# Side-chain replacements in a minibinder against NrdR

The target was the bacterial transcriptional repressor NrdR.

Target sequence: MKCPFCGSMDTRVLDSRPTLDGTAIRRRRECSSCGKRFTTYERYEEAPVLVVKKDGRREKFDREKIKNGMIKACEKRPVTYEQIEEAVNRICLKLREEGSFEVETKRIGELVMEELKKLDQVAYVRLASVYRDFREVDQFLEIVKELKREKEGEEQ

Starting binder sequence: NEEDEAYVELFDSYAEKLIEALENGDDEEIAKLMSGMARKRPRRVMKKIRQVVRKMMKDFVDIIL

Backbone model:
């Protein structure tokens, strides 16, 4: 692999370990030319995805934006950064399985809400209350009732 | 700020109680929570809670939605 500091191709792997969630291999590398060490991650290749915003603009899919948004949604909730990372990985995998090079921002929002529901029900209610722009107590109850129905599983 | 944190805590507390009551099938507690909120939490208070929670989620909304 090319050294990011000096551009030499004379680099070697010192250590390889799976990440905690098992979705990537973390490698410690050393350049023989400049002696500097650096870390690389080997991940399953994700297809490029464009995000179609509500106004029709197209932006490059950026998993770090989703991750940062989920960190904020779970602020002061008992949810770890590792749990969030795993949820983001599942979202990215699901989008790839759908096979489209373009995805609507609404679809991403739906996938994020599904993952939040699994991570922390209060965090889900926070986001659902904003996403649905509820204004009254009865709409709040409807959000929570949706959680109960989904928890009861496959039966309606 | 401390005021915004208090509103988030109020939101979280109410959500937790309602989720628990629904999971337990406790229809009396659900009715009590909904009645208490409507009577003790006028639309002005609910609007304030919504504004604070929306502010907290603003970056998410701007990024994803």
């Amino acid at each position: 692999m090319k050294c990011p500091f000096c551009g030499s191709m004379d680099t070697r792997v010192l250590d390889s370990r799976p990440t905690l969630d098992g979705t990537a291999i973390r490698r410690r590398r050393e350049c023989s030319s400049c002696g500097k060490r650096f870390t690389t991650y080997e991940r399953y290749e994700e297809a490029p995805v464009l995000v179609v915003k509500k106004d029709g603009r197209r932006e490059k899919f950026d998993r770090e934006k989703i991750k940062n948004g989920m960190i904020k949604a779970c602020e002061k909730r008992p949810v770890t950064y590792e749990q969030i990372e795993e949820a983001v990985n599942r979202i990215c995998l699901k989008l790839r399985e759908e096979g489209s090079f373009e995805v609507e921002t609404k679809r991403i929002g739906e996938l994020v809400m599904e993952e939040l529901k699994k991570l922390d029900q209060v965090a889900y209610v926070r986001l659902a209350s904003v996403y649905r722009d509820f204004r009254e107590v009865d709409q709040f109850l409807e959000i929570v009732k949706e959680l109960k129905r989904e928890k009861e599983g496959e039966e309606q | 700020n401390e005021e915004d944190e208090a509103y988030v805590e109020l939101f979280d507390s109410y959500a937790e109680k309602l989720i628990e009551a629904l999971e337990n099938g406790d229809d009396e507690e659900i009715a009590k929570l909904m009645s208490g909120m409507a009577r003790k939490r006028p639309r002005r208070v609910m609007k304030k809670i919504r504004q604070v929670v929306r502010k907290m989620m603003k970056d998410f909304v701007d990024i994803i939605l």

All structures and outcomes described here came from computational prediction, not measurement, and real binding may differ.

## Helix 2 and the face of helix 3

The M37V mutant was predicted to bind about as well as the starting design. In binder helix 2, Met37 had rested against target Val137 and Phe140, whereas the shorter valine reached only Val137. The contact from this position to Phe140 therefore seemed dispensable. The starting design remained the current lead.

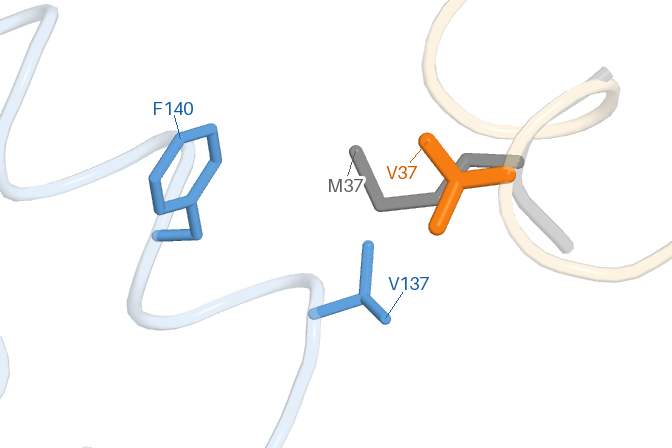
The M37V replacement, with the old side chain in gray, the new one in orange, and target Val137 and Phe140 in blue. Here and below, any dashes link polar atoms that lie close in one sampled model; the discussion ignores those that don't recur across predictions.

F60S, in helix 3, made little difference in silico. Binder Phe60 had lain against target Gly69, Val112 and Leu127. Serine kept only Gly69, but also formed a hydrogen bond to its backbone, while binder Ile64 picked up target Val112. These gains may have offset the loss of the ring. The replacement was not retained.

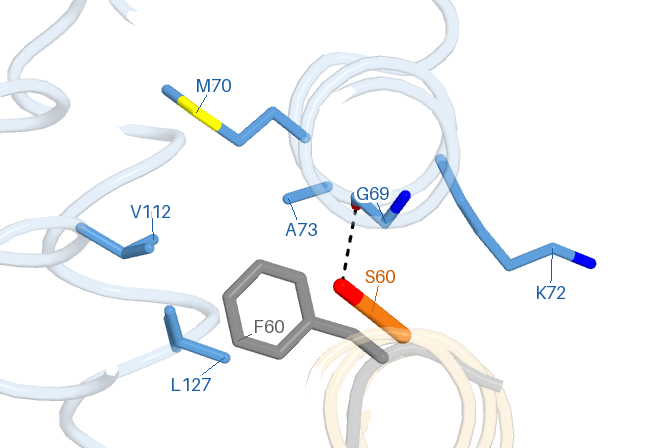
F60S with target Gly69, Val112 and Leu127.

The helix 3 mutant V53E was a poorer predicted binder than the current lead and was set aside. Binder Val53 had leaned on target Arg126. A glutamate might have been expected to pair with that arginine, but the mutant could not be placed reliably, so its contacts were unknown. One possibility was that the site suited nonpolar contact with the arginine's hydrocarbon stem, making a partly buried charge costly.

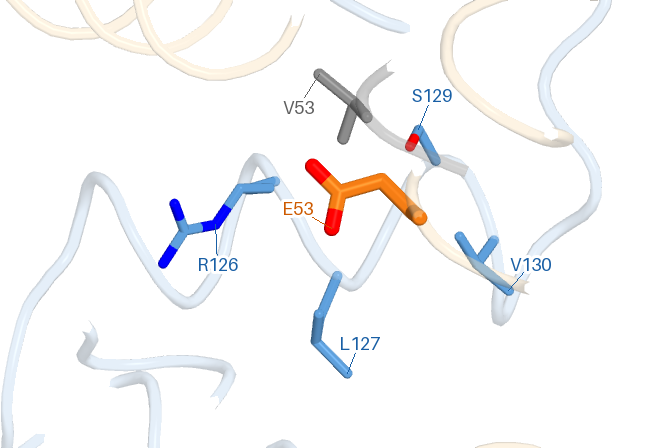
V53E with target Arg126, Leu127, Ser129 and Val130.

With I64V, at the end of helix 3, predicted binding was essentially unchanged. Binder Ile64 had touched target Ile66. Valine instead met target Ile108 and made a backbone hydrogen bond to Thr105, apparently trading one hydrophobic contact for a comparable one. The current lead kept isoleucine.

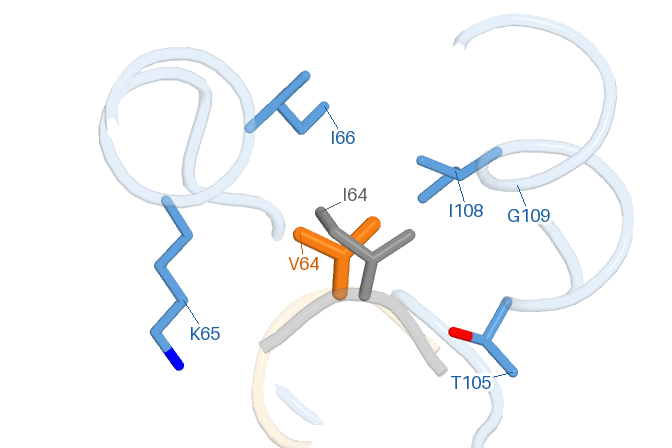
I64V with target Ile66, Thr105 and Ile108.

The V53F mutant was predicted to bind far more tightly and became the current lead. Like the valine before it, binder Phe53 lay against target Arg126. An aromatic ring offers an arginine a broader surface and can interact with its positive charge, which plausibly explained the gain. Elsewhere, binder Pro42, Arg50 and Asp59 gained packing with target Val137, Asp133 and Lys65, respectively. Binder Ile19 lost target Leu147, and binder Ile63 lost its backbone hydrogen bond to target Lys53.

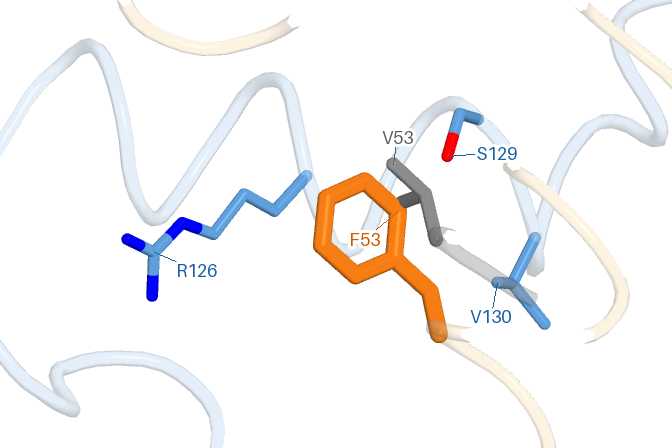
V53F with target Arg126, Ser129 and Val130.

## The binder's termini and helix 3

Together, V8Q and I64Q were computed to be strongly unfavorable, and neither was kept. Binder position 8, in helix 1, only grazed the target as either residue. In the current lead, Ile64 nestled against target Ile108, Gly109 and Tyr131, whereas Gln64 merely brushed target Lys54, Thr105 and Lys106. Binder Met56, Asp59 and Phe60 also lost contacts. Loss of a hydrophobic anchor at the end of helix 3 was a reasonable explanation, although the replacements were not tested separately.

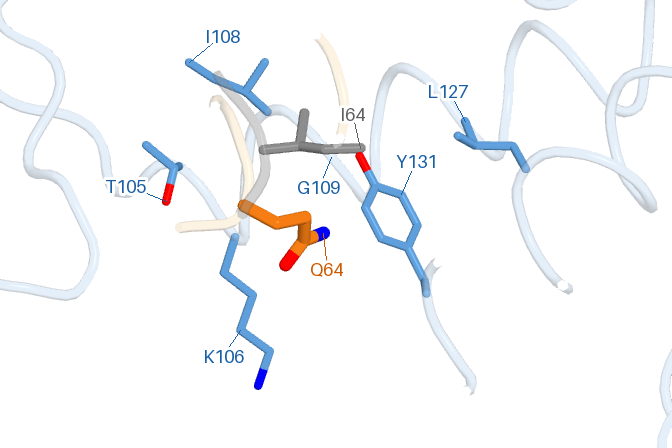
I64Q with target Thr105, Ile108, Gly109 and Tyr131.

The mutant combining E5R and L65V was predicted to bind far more weakly than the current lead and was dropped. In helix 1, binder Glu5 had formed a salt bridge with target Lys76, and arginine put a positive charge beside that lysine instead. At the C-terminus, Val65 exchanged the leucine's contact with target Tyr131 for a backbone hydrogen bond to target Lys54. Contacts from binder Met56, Met57 and Asp59 were lost too. Charge repulsion, poorer packing or both could have been responsible.

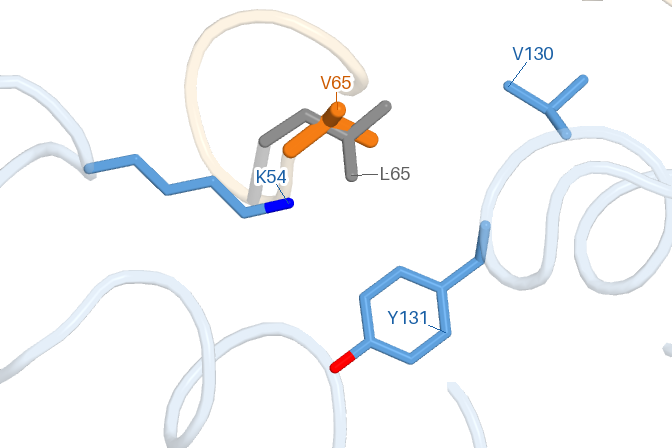
L65V with target Lys54, Val130 and Tyr131.

R50Q, in helix 3, performed on a par with the current lead in silico. Binder Arg50 had made a salt bridge with target Asp133 and a hydrogen bond to the Phe134 backbone, but it also sat near the positive charge of target Arg135. Glutamine bonded to the backbones of target Ser129 and Phe134. The added hydrogen bond and relief from repulsion may have balanced the lost salt bridge. Arg50 was retained.

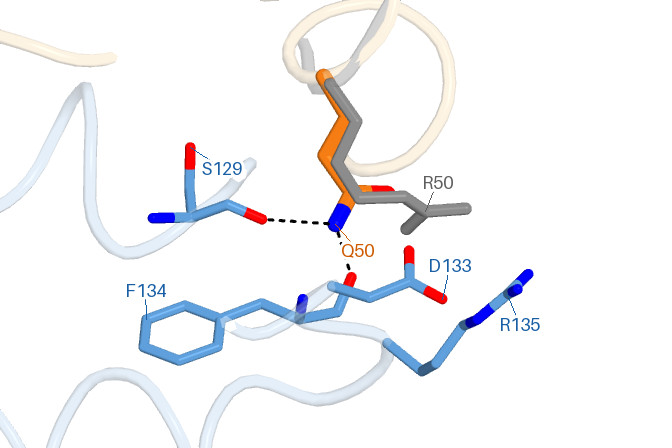
R50Q with target Ser129, Asp133, Phe134 and Arg135.

The L65Q replacement was computed to be roughly neutral and was not adopted. The binder's terminal residue left target Tyr131 and formed a main-chain hydrogen bond with the target Lys54 backbone, while binder Phe60 shifted its contacts toward target Gly109 and Tyr131. Leucine thus seemed unnecessary here, which cast suspicion on E5R in the earlier pair without proving its role.

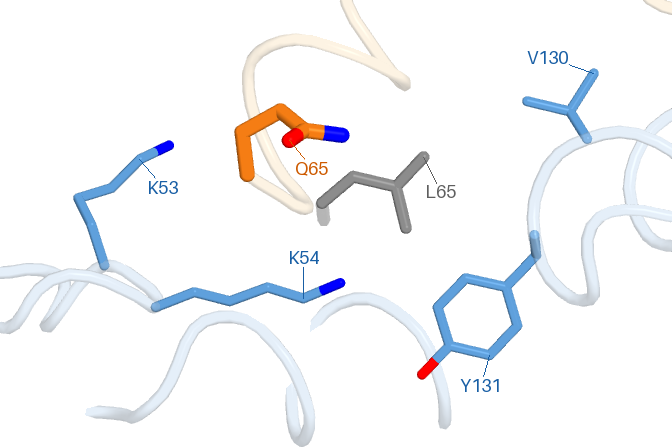
L65Q with target Lys53, Lys54, Val130 and Tyr131.

F60L gave a better predicted binder and was carried forward alongside V53F. Binder Phe60 had contacted target Ile66, Gly69, Met70, Val112 and Leu127. Leucine kept Gly69, Val112 and Leu127, and binder Arg50 gained target Ser129. The contacts alone did not explain the improvement. Since serine had also been tolerated here in the starting design, the ring may have been an imperfect fit, with leucine supplying hydrophobic surface in a more suitable shape.

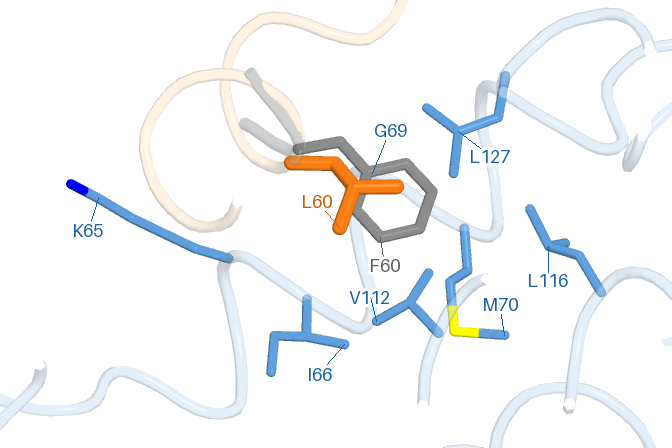
F60L with target Ile66, Gly69, Met70, Val112 and Leu127.

## The edges of the interface

A mutant carrying L22V and R41M outperformed the current lead in silico and took its place. In helix 1, Val22 preserved the leucine's contacts with target Val144 and Lys145, and added both packing and a backbone hydrogen bond with Lys148. In the binder loop before helix 3, Arg41 had lacked a stable partner, and Met41 only skimmed target Val137. Binder Ile19, Ile30 and Leu60 gained hydrophobic contacts, while Tyr14 and Pro42 lost contacts. The helices may have settled more closely onto the target, but neither replacement could be credited alone.

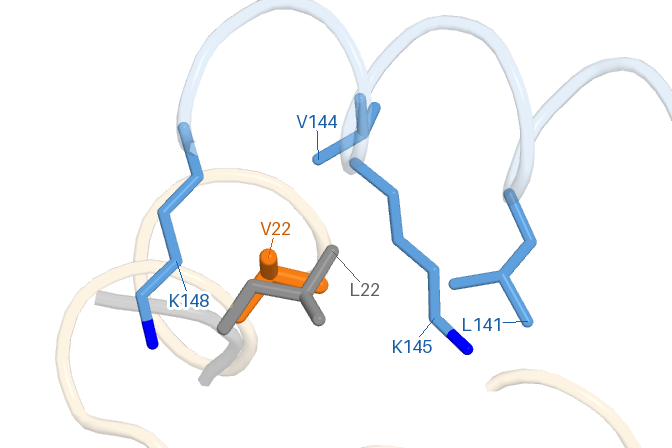
L22V with target Leu141, Val144, Lys145 and Lys148.

In this new background, L65Q was predicted to bind about as tightly as the current lead. Glutamine again gave up target Tyr131, this time making a backbone hydrogen bond to target Thr105. The change of partner suggested an adaptable chain end with several similar arrangements. Leu65 stayed.

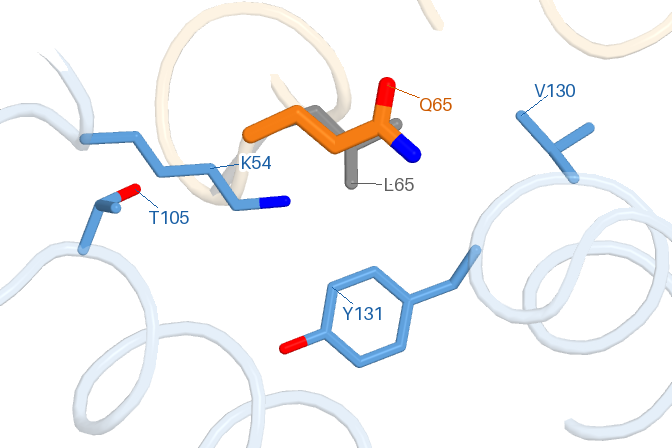
L65Q with target Lys54, Thr105, Val130 and Tyr131.

Pairing V8R with I63L produced neither a better nor a poorer predicted binder, so the current lead stood. Binder Val8 had hardly reached target Arg126, and Arg8 brought a like charge close to both that residue and target Lys76. In helix 3, Leu63 kept target Ile66, Ile108 and the backbone hydrogen bond to Lys53, gained Val51, and lost Lys65 and Thr105. The two effects may each have been small, or they may have cancelled.

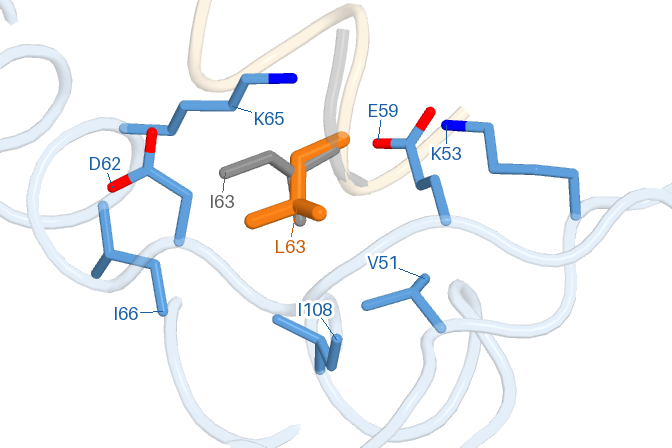
I63L with target Val51, Lys53, Lys65, Ile66 and Ile108.

## The target surface around Val137 and Leu141

The combination of I30E and R43K had no appreciable effect in silico. In helix 2, Glu30 maintained the isoleucine's contact with target Leu141 and added a salt bridge to Lys145. In helix 3, Lys43 paired with target Glu136 just as arginine had. The new salt bridge brought no evident benefit, perhaps because water competes well for exposed charges. Neither replacement was kept.

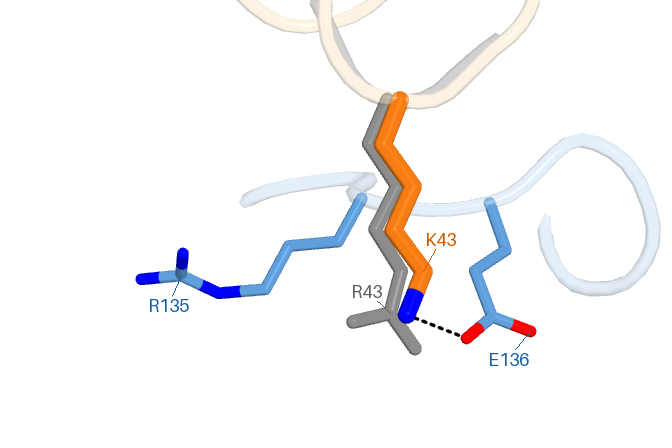
R43K with target Arg135 and Glu136.

L18S, in helix 1, left predicted binding about where it was. Binder Leu18 had spanned target Phe140, Leu141 and Val144, while serine touched only Val144. The contacts did not explain why this loss was tolerated, although neighboring binder residues may have covered the patch adequately. The current lead kept Leu18.

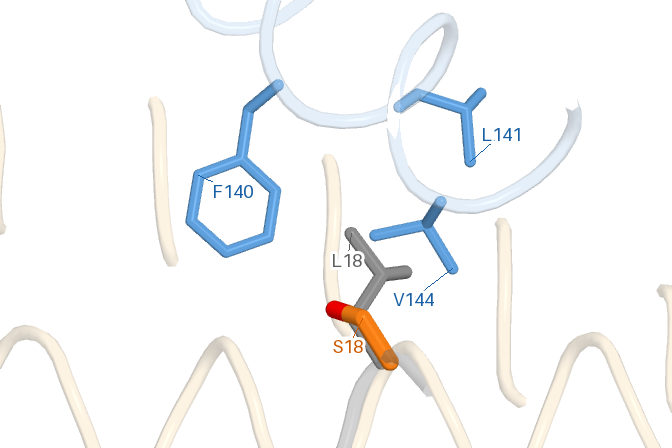
L18S with target Phe140, Leu141 and Val144.

The M37G mutant roughly matched the current lead in silico and was not carried forward. Glycine lost the methionine's packing against target Val137 and Phe140, retaining only a glancing contact with Val137. Binder Tyr14 reached both residues instead and may have compensated, even though binder Ala15 and Ile19 lost contacts. As with M37V, a long side chain did not appear necessary here.

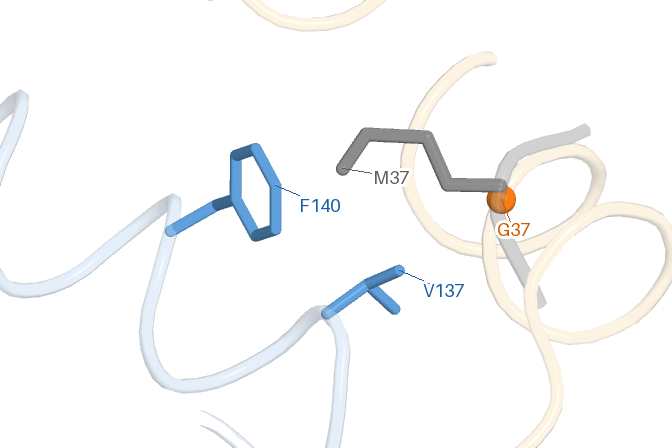
M37G with target Val137 and Phe140.

## The interface as a whole

The best design overall carried L22V, R41M, V53F and F60L. It was predicted to bind far better than the starting design, and its interface was modelled with confidence.

Final binder sequence: NEEDEAYVELFDSYAEKLIEAVENGDDEEIAKLMSGMARKMPRRVMKKIRQVFRKMMKDLVDIIL

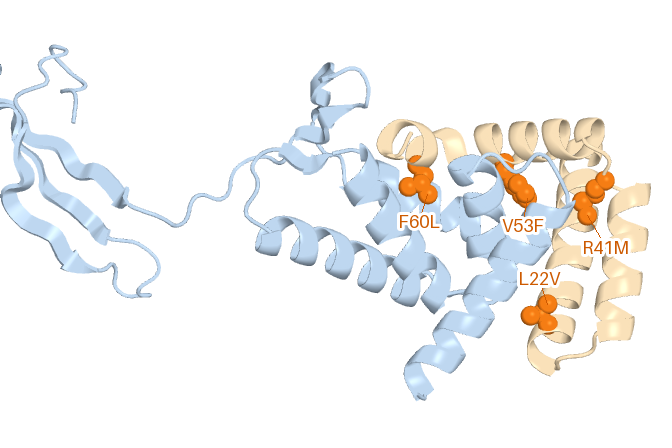
The final complex, with the target in pale blue, the binder in pale orange, and side chains that differ from the start as orange spheres.

The predictions favored a largely hydrophobic face on binder helix 3. The clearest preference was for an aromatic ring at position 53 against target Arg126, where glutamate was unfavorable despite its complementary charge. At binder position 60, leucine suited the patch formed by target Ile66, Gly69, Val112 and Leu127. Aliphatic residues at binder positions 63 and 64 packed around target Ile108, and binder Met57, which was never varied, linked target Ala73 with Arg126 and Leu127.

On helices 1 and 2, binder Phe11, Ala15, Leu18, Ile19, Val22, Met34 and Met37 covered the target surface around Val122, Val137, Phe140, Leu141 and Val144. Valine at binder position 22 was favored jointly with methionine at 41. Acidic binder residues Asp12, Glu16 and Glu23 complemented target Arg126, Arg77 and Lys151, respectively. Taken singly, binder positions 18 and 37 tolerated smaller side chains, and positions 50 and 65 tolerated glutamine. Besides glutamate at binder position 53, the predictions argued against a polar residue at 64 and a positive charge at 5 facing target Lys76, although those two cautions rested on paired replacements.